Student: How does a binder get a grip on a site crowded with charges? This one, on an alpha/beta fold hydrolase from Streptomyces, sets arginines and acidic side chains around a strand with a few hydrophobic residues. The binder is a nanobody.

The target sequence is: MMEDDHAGRRGTGRSRRLARAVYVEQAPRQYYAPDWQHAHATCYDEPSLAALQTQLACDTPAFDEDQICTVFATEPTAPERKLLLAEMAKSPAYARNAVMAGHTRHDWRDLLPTIGLPSLVLVARQGQVLPWRGPAWVGEALPDARTVFFEHSGHALFFDEPEKFHRTVTGFLTDSRNDDSNDTDVLV

The starting nanobody is: QVQLVESGGGLVQAGGSLRLSCAASGLTPDIQSIGWFRQAPGKEREFVAAIPRDGDTYYADSVKGRFTISRDNSKNTQYLQMNSLKPEDTAVYYCAASPYRLTKSASNYDYWGQGTQVTVSS

Tutor: Charged and polar groups give up water when an interface forms, so they generally need partners in return. Every structure and outcome here is computed, and none is confirmed by experiment. Numbering runs sequentially along each chain, with no antibody scheme. Each variant is built on and compared with the incumbent, the best design so far.

Student: In the nanobody's CDR3 loop, the backbone of S107 hydrogen-bonds to target R177, and N108 hydrogen-bonds to target R146. Are S107E and N108D together a help, a hindrance, or neither?

Tutor: A hindrance to predicted binding. Acids near arginines sound attractive, but no reliable pose emerges, and this variant alone cannot separate the two replacements.

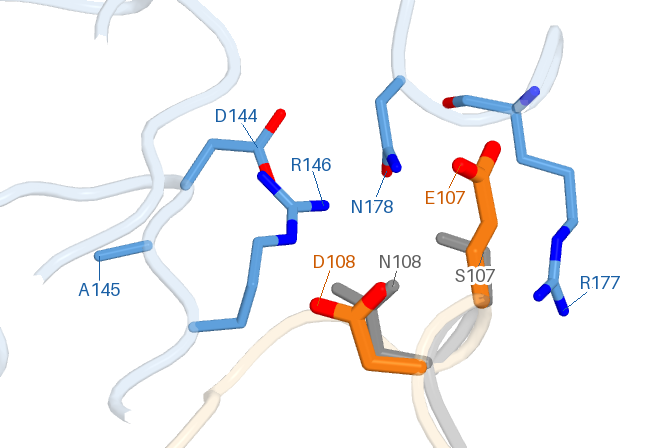
S107E and N108D are laid onto the incumbent's pose near target R146 and R177, with old side chains gray, new ones orange and target residues blue. Only one of the repeated predictions is pictured each time, with dashes for its possible hydrogen bonds; only those that persist from model to model count as bonds in the text.

Student: Nanobody T103 hydrogen-bonds to the target's A145 backbone and rests against R146. Can T103P out-bind the incumbent?

Tutor: No, it is predicted to fall short, and its placement is uncertain. Proline has neither a hydroxyl nor a backbone NH and restricts the loop's shape, any of which might matter.

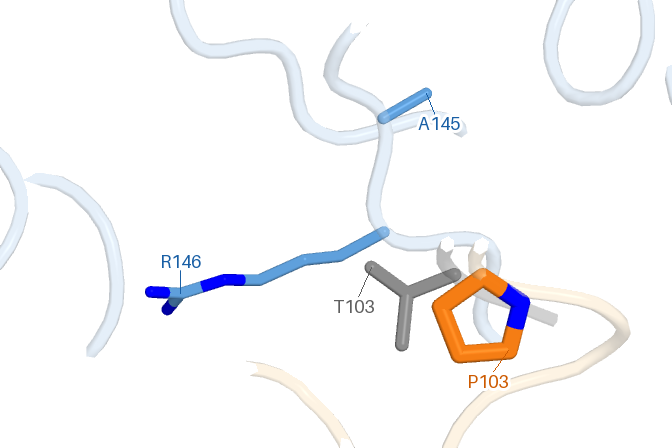
T103P is shown beside target A145 and R146.

Student: Nanobody Y100 lies against target R146 and V148, while D110 forms a salt bridge with target R177. True or false: Y100E with D110N would impair recognition?

Tutor: True, predicted recognition is severely impaired, with no trustworthy pose. The pair removes an aromatic ring at one position and a charge at the other, and either loss could be responsible.

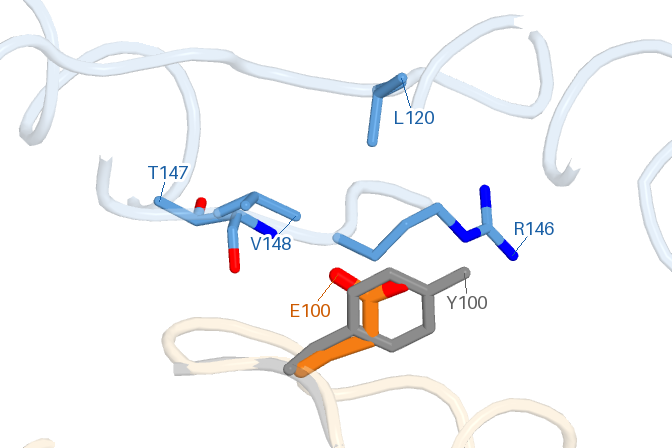
Y100E is overlaid on the incumbent's pose near target R146 and V148.

Student: Back to nanobody T103, beside target A145 and R146. Keep or toss T103Y?

Tutor: Toss; modelled binding worsens greatly. The new contacts are unresolved, but a tyrosine ring may be too bulky where threonine sits close to the target's backbone.

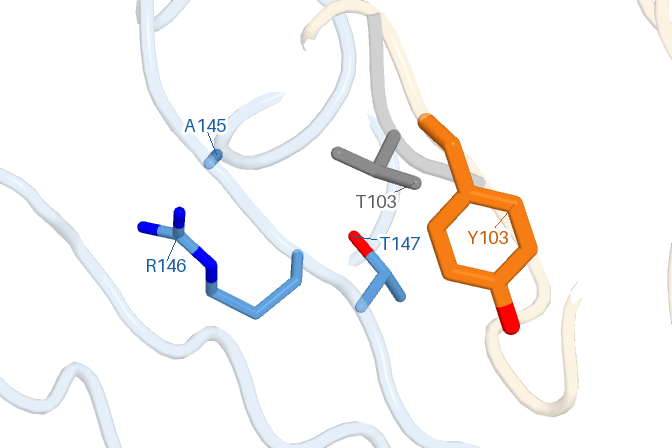
T103Y is placed on the incumbent's pose beside target A145, R146 and T147.

Student: In CDR2, Y58 leans on target E140 and hydrogen-bonds to it. Is binding weaker or stronger with Y58L?

Tutor: Much weaker in the prediction, which settles on no clear pose. Leucine, shorter and wholly nonpolar, is perhaps a poor neighbour for that carboxylate.

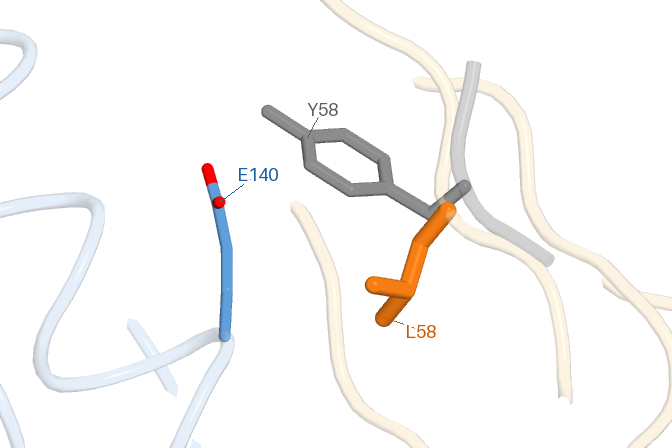
Y58L is superimposed on the incumbent's pose next to target E140.

Student: Also in CDR2, D54 makes a salt bridge with target R125. How does D54T rank against the incumbent?

Tutor: Far below it in computed binding, without a dependable pose. Threonine cannot offer the arginine a negative charge, which is the likely cost.

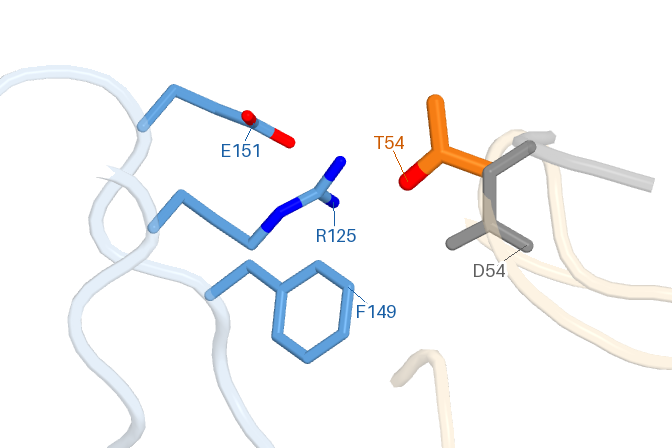
D54T is laid onto the incumbent's pose near target R125 and F149.

Student: Nanobody N108 hydrogen-bonds to target R146. What is your verdict on N108D alone: help, hindrance, or neither?

Tutor: A help to predicted binding, and this becomes the incumbent. The hydrogen bond becomes a salt bridge with target R146, so the gain probably comes from adding charge while preserving shape. That also points to S107E as the trouble in the earlier pair.

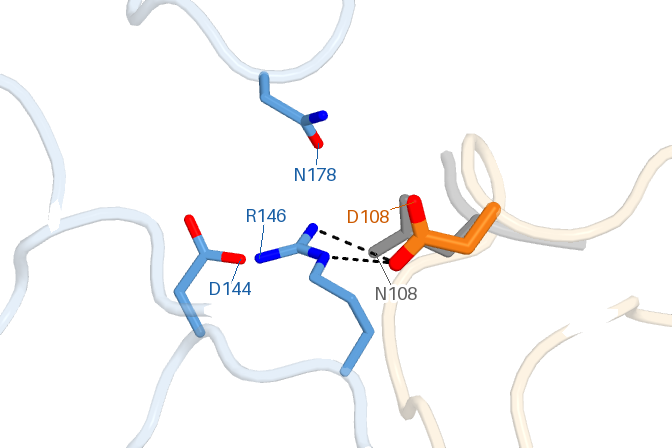
N108D is shown with target D144, R146 and N178.

Student: Nanobody Y100 still touches target R146 and V148, and the S107 backbone bonds to target R177. Can Y100K with S107D out-bind the new incumbent?

Tutor: No, it is predicted to fall far short and cannot be placed reliably. Lysine beside target R146 may be repelled, although S107D could share the blame.

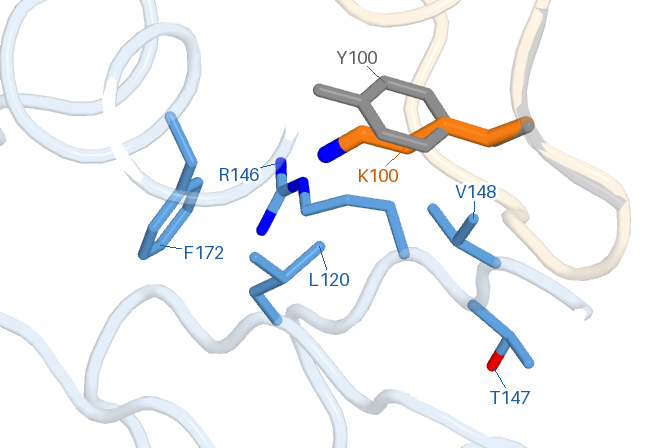
Y100K is overlaid on the incumbent's pose near target R146, V148 and F172.

Student: In this incumbent, T103 rests on target R146 but lacks the bond to target A145. True or false: T103Y would impair recognition here?

Tutor: True, computed recognition again drops sharply, leaving no clear pose. Since that bond is already absent, bulk looks the more plausible explanation.

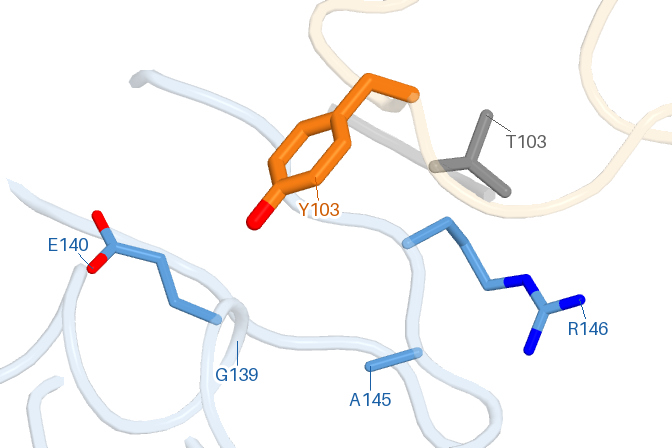
T103Y is placed on the incumbent's pose among target E140, A145 and R146.

Student: Nanobody L102 contacts target E140 and makes a backbone-to-backbone hydrogen bond with target T147, while S105 only grazes target R146. Keep or toss L102F with S105K?

Tutor: Keep; predicted binding improves, and both join the incumbent. F102 retains leucine's contacts, and K105 settles against target D144. Nanobody T103 also regains its bond to target A145, and D108 now nestles against target R146. The loop may fit more snugly overall, but neither replacement can be credited alone.

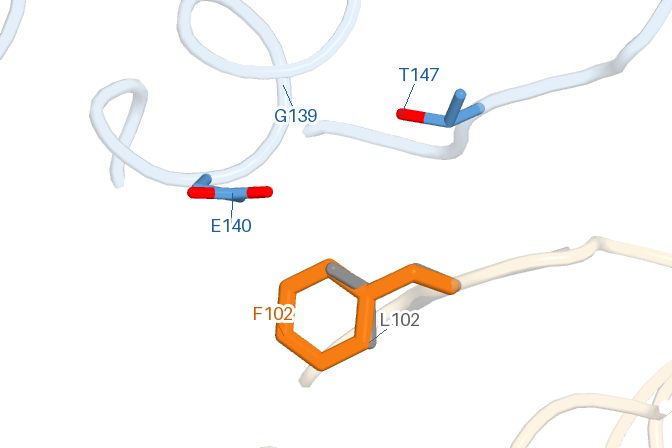
L102F is shown beside target G139, E140 and T147.

Student: Nanobody D54 still pairs with target R125. Weaker or stronger with D54N?

Tutor: Much weaker, as modelled, and the pose is uncertain. Asparagine is nearly aspartate's shape but neutral, so together with D54T this suggests that the charge itself matters.

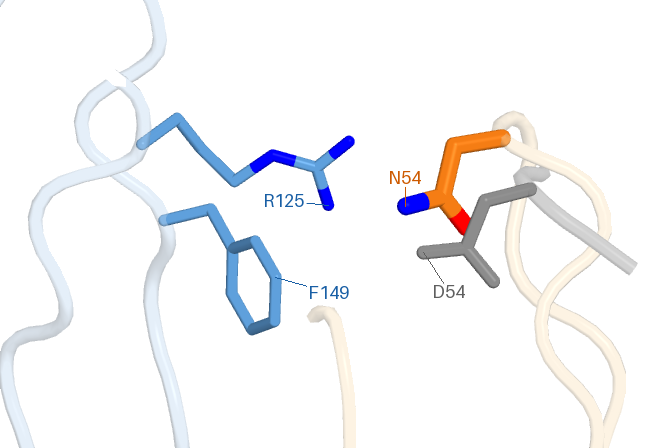
D54N is shown near target R125 and F149.

Student: Nanobody D108 presses against target R146 and forms a salt bridge with it. Where does the reversal, D108N, rank?

Tutor: Far below the incumbent in predicted binding. N108 still touches target R146 and hydrogen-bonds to it, but the salt bridge is gone. The comparison favors aspartate in both directions, which argues for charge pairing.

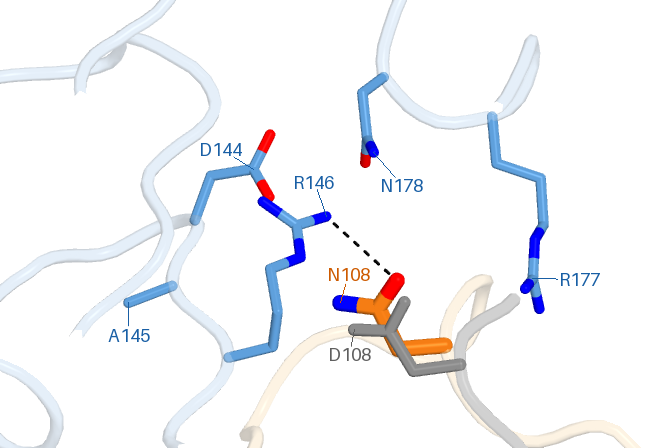
D108N is shown with target D144, R146 and R177.

Student: Nanobody R101 bonds backbone to backbone with target T147 and lies against target F149. Is R101Y a help, a hindrance, or neither?

Tutor: A help to modelled binding, so it is carried forward. Y101 keeps both contacts and adds packing against target T147. A ring probably suits this uncharged patch, and removing a positive charge near the target's arginines may contribute. The gain comes even though nanobody Y58 loses its hydrogen bond to target E140.

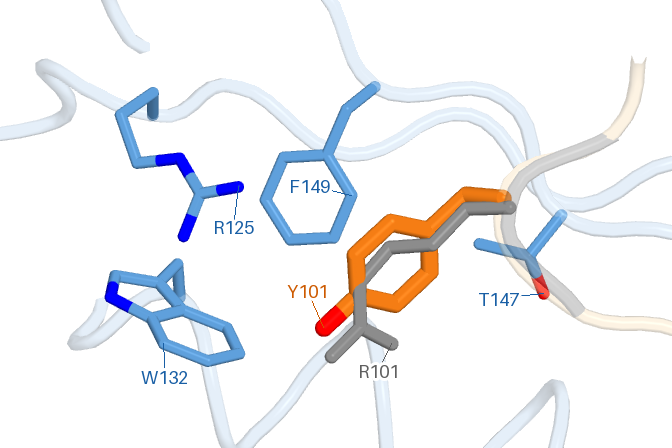
R101Y is shown among target R125, W132, T147 and F149.

Student: That leaves Y58 simply resting on target E140. Can Y58K out-bind the incumbent?

Tutor: No, the prediction is roughly a tie, so Y58 stays. K58 keeps the contact and adds a salt bridge to target E140. Meanwhile nanobody D56 meets target W132 but also sits near the like charge of E140, possibly offsetting the benefit. Unlike leucine, both lysine and tyrosine have reach and a polar tip, which may be why they suit this position.

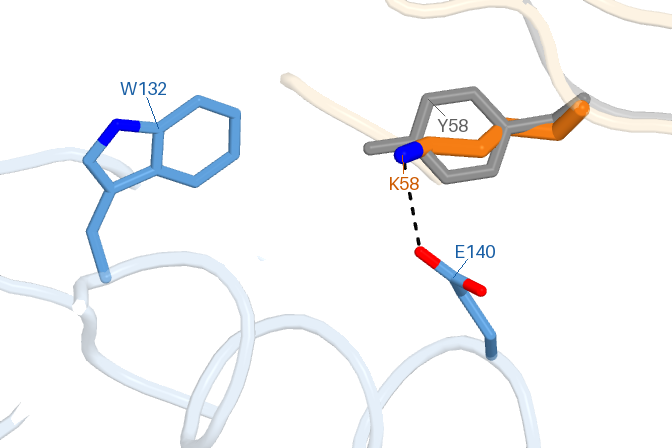
Y58K is shown beside target W132 and E140.

Student: Nanobody D56 forms a salt bridge with target R133, and K104 hydrogen-bonds to the target's backbone at E140 and L142. True or false: D56E with K104F would impair recognition?

Tutor: True, and the predicted loss is large. E56 keeps the salt bridge and touches target W132, whereas F104 only brushes target E140, L142, P143 and A145. Phenylalanine's side chain cannot donate hydrogen bonds to backbone carbonyls, making it the likelier cause, though no variant isolates it.

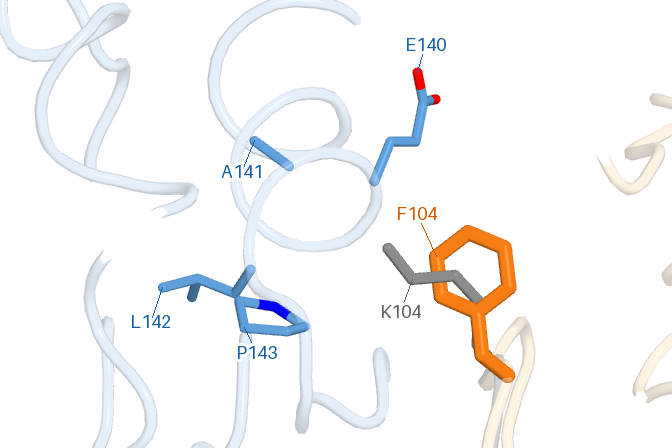
K104F is shown near target E140, A141, L142 and P143.

Student: Nanobody K105 sits against target D144. Keep or toss K105Y?

Tutor: Toss; binding is expected to be far worse. There is no reliable pose to inspect, but a flexible, positive side chain plausibly suits that acidic neighbour better than a rigid ring.

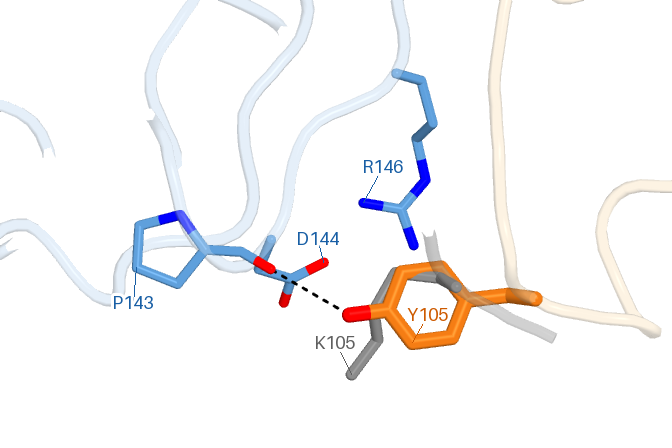
K105Y is shown with target P143, D144 and R146.

Student: Nanobody Y100 contacts target R146 and V148, while F102 lies over target G139 and E140 and bonds to the T147 backbone. Weaker or stronger with Y100F and F102I?

Tutor: Much weaker, by prediction. F100 keeps tyrosine's contacts. I102 retains the backbone bond and touches target E140 and T147, but no longer G139. Elsewhere, nanobody D54 trades its salt bridge with target R125 for a backbone hydrogen bond, Y58 leaves target E140, and K104 loses its bond to target L142. The whole interface seems to shift, and either replacement might cause that.

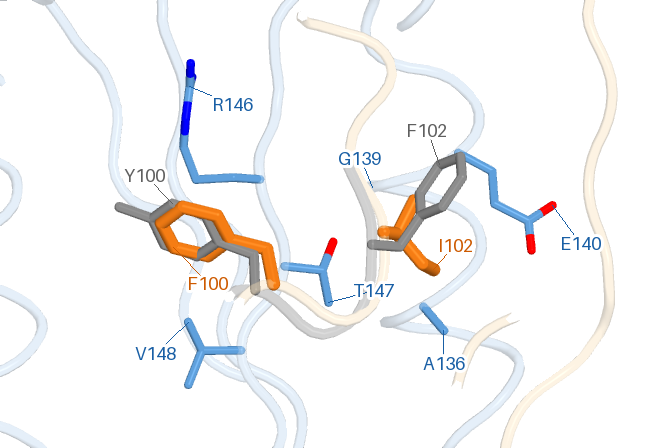
Y100F and F102I are shown with target G139, E140, R146, T147 and V148.

Student: Which design comes out best overall?

Tutor: The one carrying R101Y, L102F, S105K and N108D. Its predicted binding is far better than the starting design's, and its interface is modelled with confidence.

Its sequence is: QVQLVESGGGLVQAGGSLRLSCAASGLTPDIQSIGWFRQAPGKEREFVAAIPRDGDTYYADSVKGRFTISRDNSKNTQYLQMNSLKPEDTAVYYCAASPYYFTKKASDYDYWGQGTQVTVSS

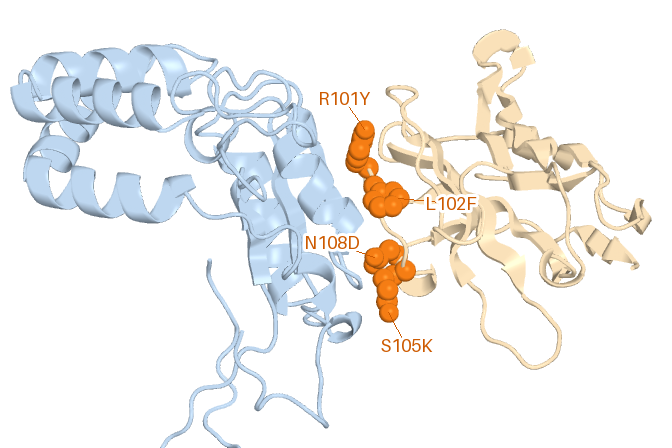
The whole final complex shows the target in pale blue and the nanobody in pale orange, with side chains that differ from the start as orange spheres.

Student: So what does this target want from a binder?

Tutor: The predictions favor a CDR3 that pairs its backbone with target T147 through positions 101 and 102, and lays aromatic rings alongside: Y100 on target R146 and V148, Y101 on target T147 and F149, and F102 on target G139 and E140. Of those rings, only Y101 has its benefit shown in isolation.

Around them, the predictions favor matched charges, most clearly aspartates at nanobody 54 and 108 facing target R125 and R146. Nanobody D56 also pairs with target R133. They favor a compact threonine at 103, a lysine at 104 to reach the target's backbone, and another at 105 beside target D144, while 58 accepts tyrosine or lysine.

They count against neutralizing 54 or 108, proline or tyrosine at 103, leucine at 58 and tyrosine at 105. Acids at 107, charges at 100 and phenylalanine at 104 also look unfavorable, though that evidence comes only from paired replacements.